Client: The target is the bacterial ribonuclease VapC, with this sequence: MAKWVLDASAVLALLANERGAEQVQAALGSAVISAVNLAEVLAKLSDRGATVAELRLVRTSLDIEVRSFGERAALRASTLRGTTKSFGLSIGDRACLALALEEGLPALTTDRAWSALDVGVDVRSLR

The starting minibinder is: DEEEDLEEILKALKKLLRILKRRAKRAEGEEKEEIKEKIEILIRFLRNFLKKNFGDDDDEEEIELIVD

Here is the predicted structure of the unmutated complex.
């Protein structure tokens, strides 16, 4: 069963072998990610020149379950905007937090500012 | 810088190869065979990627070190 929700920064840190990568690697077999955050990861790689074939390889090699981002998730993410606005969180960040709330799971991120959020999510900062 | 961007992609692909190799060591049965297939596909992609973008020599040895 899933034990972690990952945001895009956590996955990017893993792929770049940056600080926190070992912790993310240990979570992979029990991690979920919003489709919005997966799209952000793949977009970053695409911006760096990754081909569609390489993006597919990245996706199929990662052992992460992907959760759809539908109307219910969008509504939940939007309710977080008021309490997260001063932190400058993106729609992707709110999608991650919404998924963590829905699943009742802690969120892994590299963003230390998330630790100060009061949104009912147990946040584990990799930095 | 285009060369720097390509190296970041290469780094990501090599990290994925290391992850798959580690999983394969711990897996058994059908799961192990599925992971081995992914490893073979990734190795083929890495070799083609290196040939197209970086030339042939030193990076091939690096891939072999990761696999071994």
């Amino acid at each position: 069963m899933a034990k972690w929700v990952l945001d895009a920064s956590a996955v990017l840190a893993l792929l770049a072998n940056e600080r926190g990568a070992e912790q993310v690697q240990a979570a992979l077999g029990s991690a979920v990610i919003s489709a919005v955050n997966l799209a952000e990861v793949l977009a970053k790689l695409s911006d760096r020149g990754a081909t569609v074939a390489e993006l597919r390889l990245v996706r199929t090699s990662l052992d992460i379950e992907v959760r759809s981002f539908g109307e219910r998730a969008a509504l939940r993410a939007s309710t977080l905007r008021g309490t997260t606005k001063s932190f400058g969180l993106s729609i992707g960040d709110r999608a991650c937090l919404a998924l963590a709330l829905e699943e009742g799971l802690p969120a892994l991120t590299t963003d230390r500012a998330w630790s100060a959020l009061d949104v009912g999510v147990d946040v584990r900062s990799l930095r | 810088d285009e060369e720097e961007d390509l190296e970041e992609i290469l780094k990501a692909l090599k990290k994925l190869l290391r992850i798959l190799k580690r999983r394969a060591k711990r897996a058994e049965g059908e799961e192990k065979e599925e992971i081995k297939e992914k490893i073979e596909i990734l190795i083929r992609f890495l070799r083609n990627f290196l040939k197209k973008n970086f030339g042939d020599d030193d990076d091939e040895e690096e891939i072999e070190l990761i696999v071994d």

Consultant: Every structure and binding effect we discuss comes from computation, and none is measured.

Client: What happens in the first step, I9V/L42M?

Consultant: The pair makes a better predicted binder and becomes the current lead. In the binder's first helix, Ile9 lies against target Arg48, Gly49 and Ala50. The shorter valine keeps Arg48 and Ala50, while binder Leu6 takes over at Gly49. In the second helix, Met42 meets target Leu57 just as leucine does. The contacts shift little, and neither change can be credited alone.

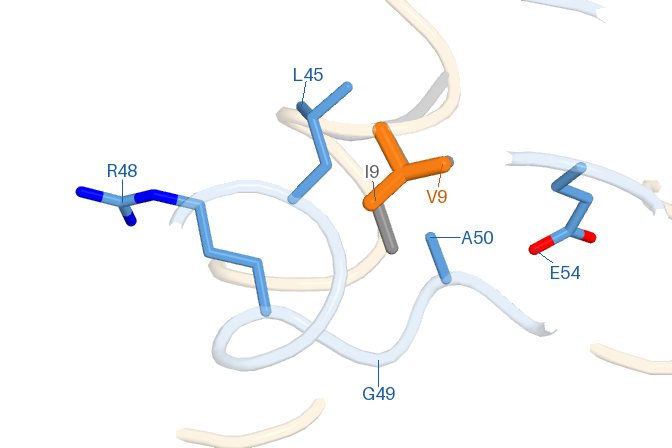
I9V near target Arg48, Gly49 and Ala50, with the old side chain gray, the new one orange and target residues blue. These views use one predicted model apiece and draw its polar contacts as dashes; a bond that most other predictions lack is treated as absent in the text.

Client: What about I19Y/F49A?

Consultant: These changes are predicted to be strongly deleterious. In the lead, binder Ile19 nestles among target Leu14, Gln25 and Leu28, and binder Phe49 rests against target Glu54. The variant cannot be placed reliably on the target. Tyrosine may crowd a largely hydrophobic site, alanine may leave a gap, or both.

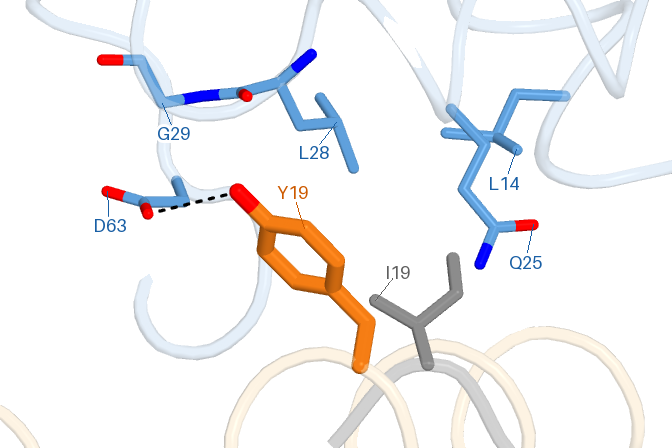
I19Y near target Leu14, Gln25 and Leu28.

Client: How does F45I fare?

Consultant: It is expected to help, and joins the lead. Phe45, in the binder's second helix, touches target Ala53 and Leu57, whereas isoleucine keeps only Leu57. A compact aliphatic group may fit here more easily than a ring, though the contacts alone don't explain the gain.

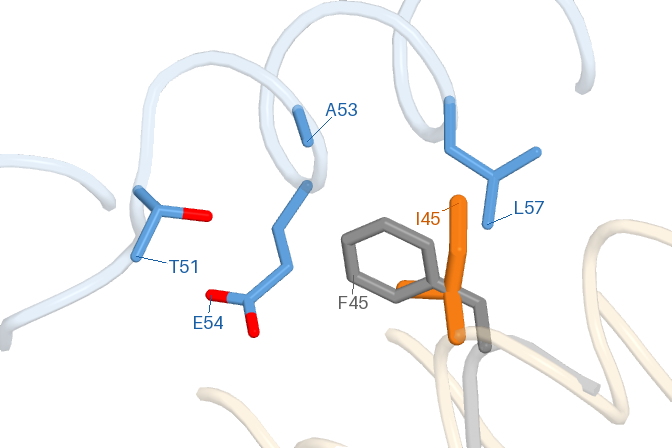
F45I beside target Ala53 and Leu57.

Client: And M42A?

Consultant: This gives a better predicted binder, so Ala42 is carried forward. Even alanine reaches target Leu57. Elsewhere, binder Leu13 gains target Glu54 and binder Leu16 gains Leu57, while binder Lys15 trades side-on contact with target Asn17 for target Leu15. Binder Leu6 and Ala12 lose their contacts. My inference is that a small residue at 42 lets the neighboring leucines settle against the target helix.

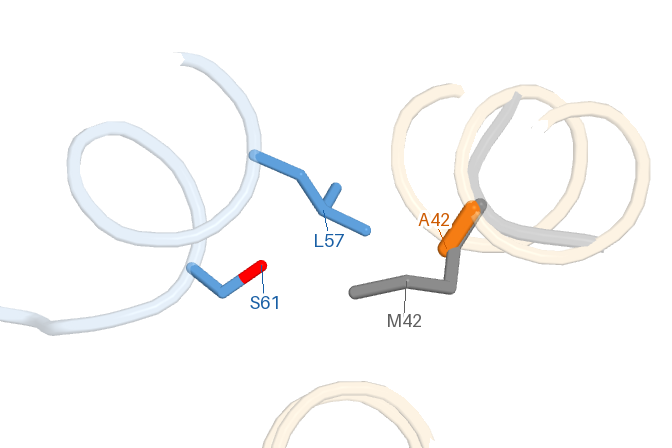
M42A near target Leu57 and Ser61.

Client: What does E8A do?

Consultant: It is predicted to be neutral, and the lead keeps Glu8. This first-helix residue only grazes target Ala16 and Arg48, and alanine lies against Arg48. Binder Ile45 gains a contact while Lys15 and Phe49 each give one up. The acid appears to contribute little, despite the nearby arginine.

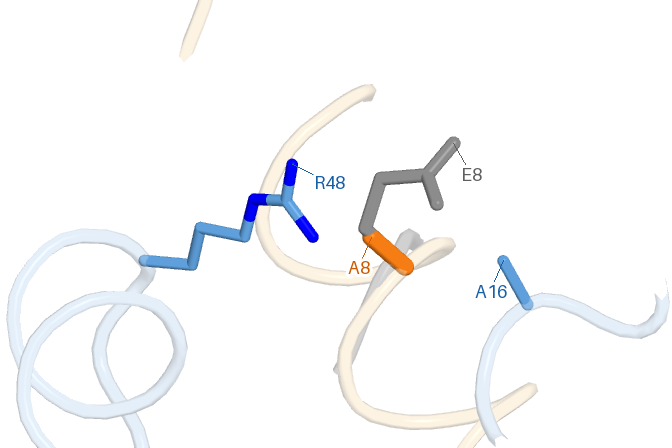
E8A near target Ala16 and Arg48.

Client: What is the prediction for F49L?

Consultant: A much poorer binder, so Phe49 stays. Its ring lies against target Glu54, which leucine hardly reaches. Binder Leu16 also loses target Leu57, and gains elsewhere, including a hydrogen bond from binder Lys38 to the backbone of target Thr60, don't compensate. Hydrophobicity alone seems insufficient at 49, where a flat ring may matter.

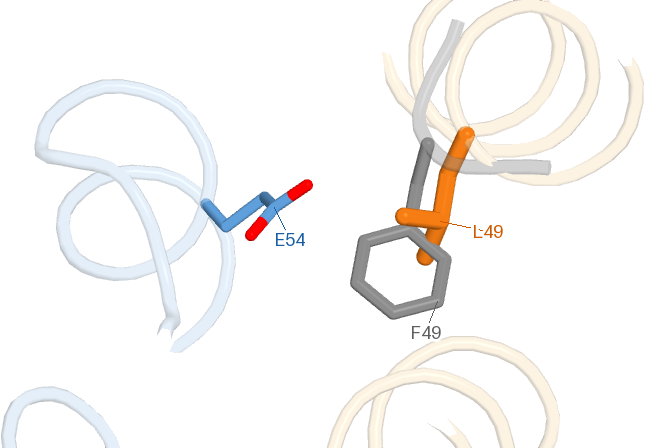
F49L beside target Glu54.

Client: How about L16Y/L20H?

Consultant: Expect them to hurt badly. Binder Leu16 sits at the heart of the interface, among target Leu15, Leu57, Val58, Ser61 and Leu62, and binder Leu20 touches Ser61 a turn away. With both replaced, the model finds no dependable binding arrangement. Rigid, polar rings may not fit this mostly nonpolar surface, but their individual effects are unknown.

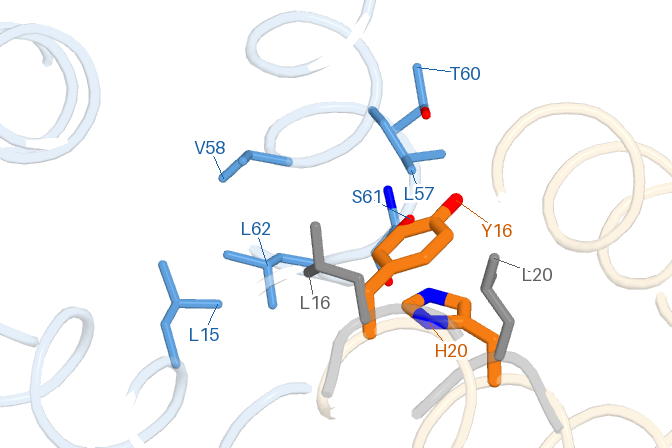
L16Y/L20H overlaid on the earlier design's pose, near target Leu15, Leu57, Val58, Ser61 and Leu62.

Client: What comes of K15L?

Consultant: The change is predicted to be deleterious and is dropped. Binder Lys15 lays its hydrocarbon stem against target Leu14 and Leu15, while its amine hydrogen-bonds to target Asn17 and Gln25. Leucine preserves the nonpolar contacts but cannot make those bonds, which probably explains the decline. Binder Ile19 also loses target Leu14.

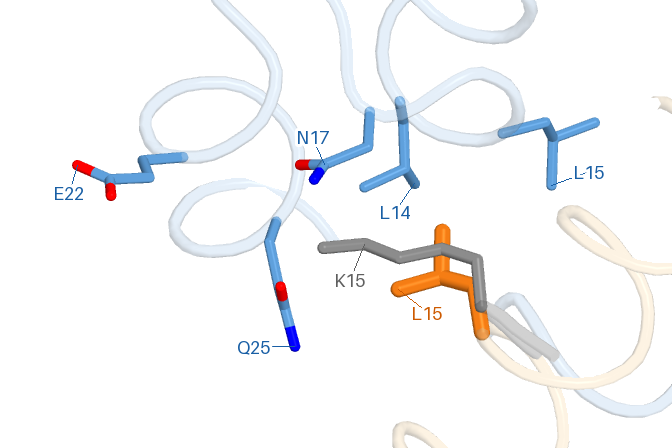
K15L among target Leu14, Leu15, Asn17 and Gln25.

Client: And if we make D5N/E8Q?

Consultant: The predicted effect is neutral, leaving the lead as it is. Binder Asp5 rests against target Arg48 and Glu8 brushes it; both amides also touch it. Binder Phe49 loses target Glu54 without an evident overall cost. As with E8A, negative charge at this end of the helix seems dispensable.

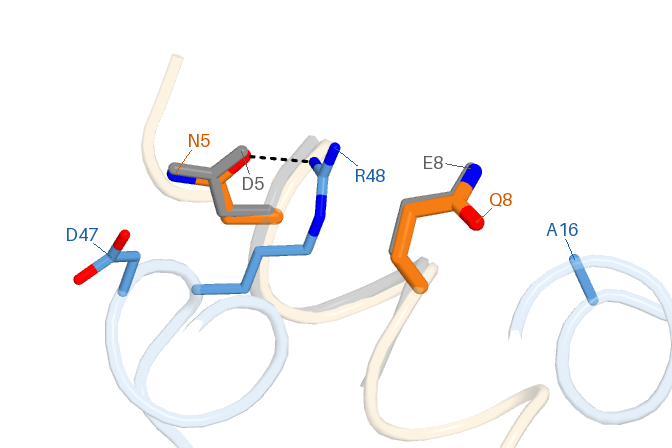
D5N/E8Q near target Asp47 and Arg48.

Client: Where does L13M leave us?

Consultant: With a far poorer predicted binder, so the lead retains Leu13. That first-helix leucine touches target Glu54, and methionine reaches both Glu54 and Leu57. Binder Leu6 and Ile45 gain contacts too, while binder Lys15 loses target Leu15. These shifts don't explain so large a drop, and they show that extra contacts need not mean improvement.

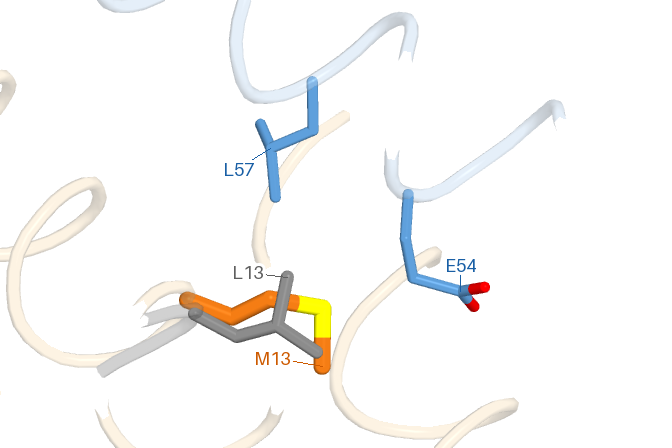
L13M beside target Glu54 and Leu57.

Client: What about A42K?

Consultant: It is expected to hurt severely. Binder Ala42 faces target Leu57, and with lysine there the complex has no trustworthy predicted geometry. Leucine and methionine are both accommodated at 42, so size alone is an unlikely cause. Putting a charge against this hydrophobic spot is a more plausible one.

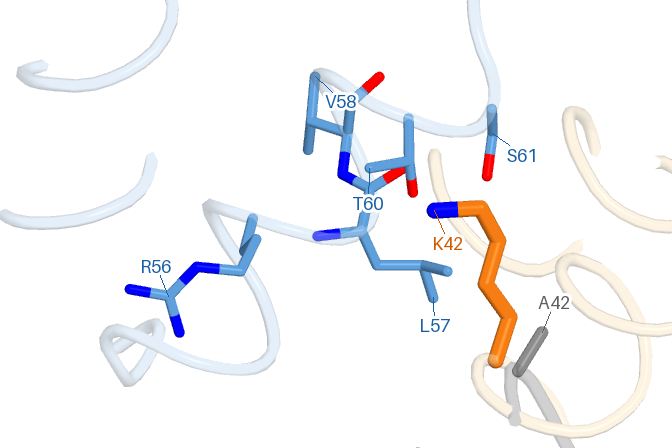
A42K overlaid on the earlier design's pose, near target Arg56, Leu57 and Ser61.

Client: How does K15R/F49H turn out?

Consultant: The combination is predicted to be beneficial and becomes the current lead. Binder Arg15 keeps lysine's contacts with target Leu14, Leu15, Asn17 and Gln25, adding a hydrogen bond to the Leu14 backbone and a salt bridge to target Glu22. Its broad guanidinium group can serve several partners at once. Binder His49 keeps a ring against target Glu54 and now hydrogen-bonds to it. Binder Leu6 and Ile45 also regain target Gly49 and Ala53, respectively. Either change could account for the gain.

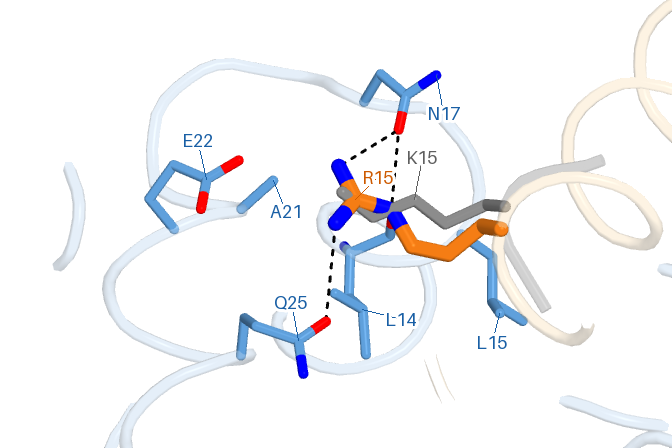
K15R among target Leu14, Leu15, Asn17, Glu22 and Gln25.

Client: What happens with L16F/K38Y?

Consultant: They yield a much poorer predicted binder, with no reliable placement on the target. In the lead, binder Leu16 fills the site around target Leu57, Val58 and Leu62, while Lys38, in the second helix, only skims target Thr60. Crowding at 16 is my main suspicion, since the tyrosine variant also fares badly, but neither ring is tested alone.

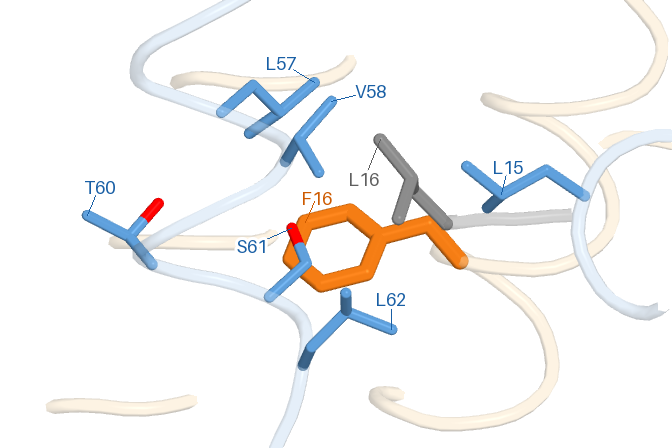
L16F overlaid on the earlier design's pose, near target Leu15, Leu57, Val58 and Leu62.

Client: And K11E/R15L?

Consultant: This pair is expected to hurt and is not kept. Binder Lys11 lies along target Ala16 and Asn17, whereas glutamate only grazes target Leu15. Leucine at binder position 15 still meets target Leu14 and Leu15, but loses arginine's hydrogen bonds and salt bridge. A new salt bridge between binder Glu8 and target Arg48 doesn't offset this. The result agrees with K15L, so the share due to K11E is uncertain.

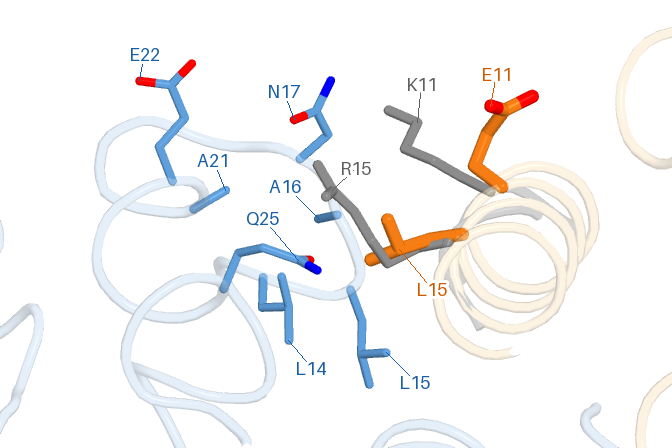
K11E/R15L near target Leu14, Leu15, Ala16, Asn17, Glu22 and Gln25.

Client: What does R15G do?

Consultant: It is predicted to be highly deleterious, and Arg15 stays. Glycine loses the polar network and scarcely touches target Leu15. Binder Leu16 and Ile19 also lose target Leu62 and Leu28, respectively, although binder Asp5 and Lys38 gain interactions. Unlike leucine, glycine gives up the nonpolar stem as well, and it may weaken the helix, which could explain the large penalty.

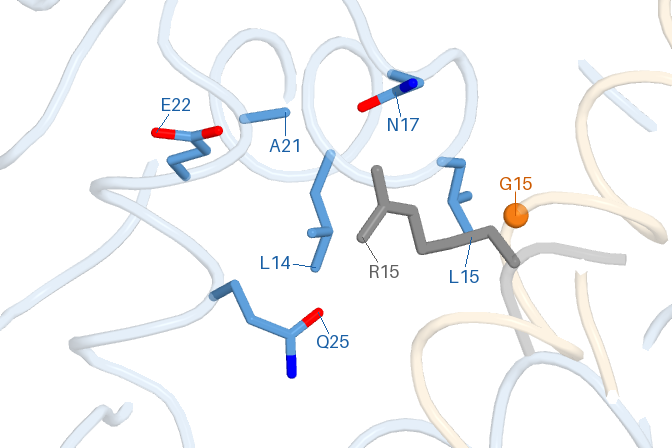
R15G near target Leu14, Leu15, Asn17, Glu22 and Gln25.

Client: How does L6E/V9A fare?

Consultant: It is a far poorer predicted binder, so the lead stands. Binder Leu6 and Val9 cover target Arg48, Gly49 and Ala50, and neither replacement holds a consistent contact. Further along, binder Lys11, Leu13 and Arg15 lose contacts, despite gains at Ala12, Ile19 and Lys38. Removing this nonpolar cover may shift the whole helix, though the two changes can't be separated.

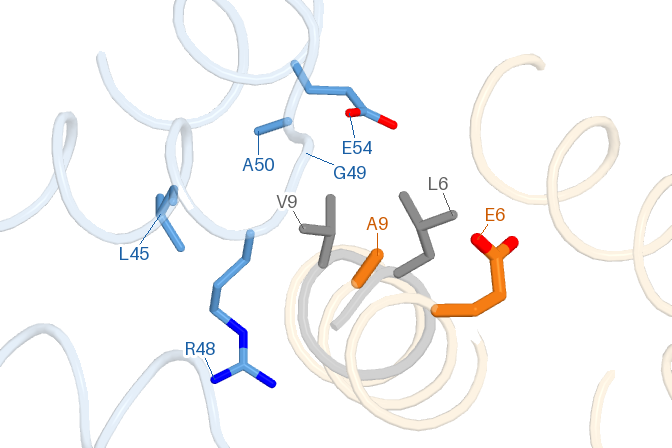
L6E/V9A near target Arg48, Gly49 and Ala50.

Client: Which design is best overall?

Consultant: The lead established by K15R/F49H. It differs from the start by I9V/K15R/L42A/F45I/F49H and is a far better predicted binder, with a confidently modelled interface.

Its sequence is: DEEEDLEEVLKALKRLLRILKRRAKRAEGEEKEEIKEKIEIAIRILRNHLKKNFGDDDDEEEIELIVD

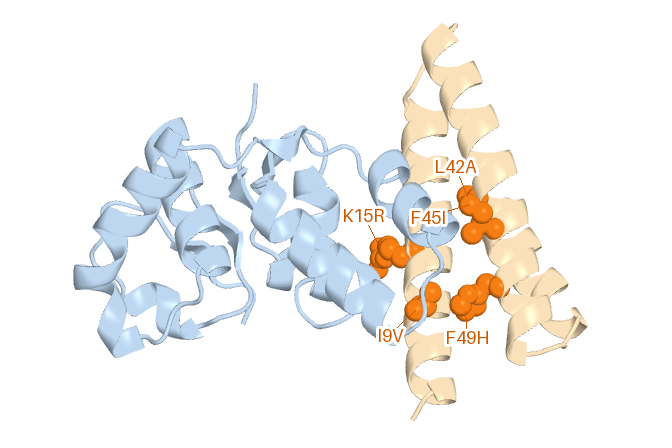
The final complex, with the target pale blue, the binder pale orange and side chains that differ from the start as orange spheres.

Client: So what does this target want from a binder?

Consultant: The predictions favor an aliphatic center flanked by well-placed polar groups. On the first helix, binder Leu16 fills the site around target Leu15, Leu57, Val58 and Leu62, supported by Leu13, Ile19 and Leu20, while Leu6 and Val9 cover target Arg48 to Ala50. Binder position 15 favors a long, positive side chain that lies over target Leu14 and Leu15 and bonds to Asn17, Gln25 and, with arginine, Glu22. On the second helix, small Ala42 and branched Ile45 suit target Leu57, and position 49 favors a ring against target Glu54, with histidine adding a hydrogen bond. The acids at binder positions 5 and 8 appear optional.

The predictions argue against lysine at binder position 42, methionine at 13, leucine at 49, and leucine or glycine at 15. They also disfavor bulky rings at 16, 19 or 20 and the loss of nonpolar cover at 6 and 9, although that evidence comes only from paired changes.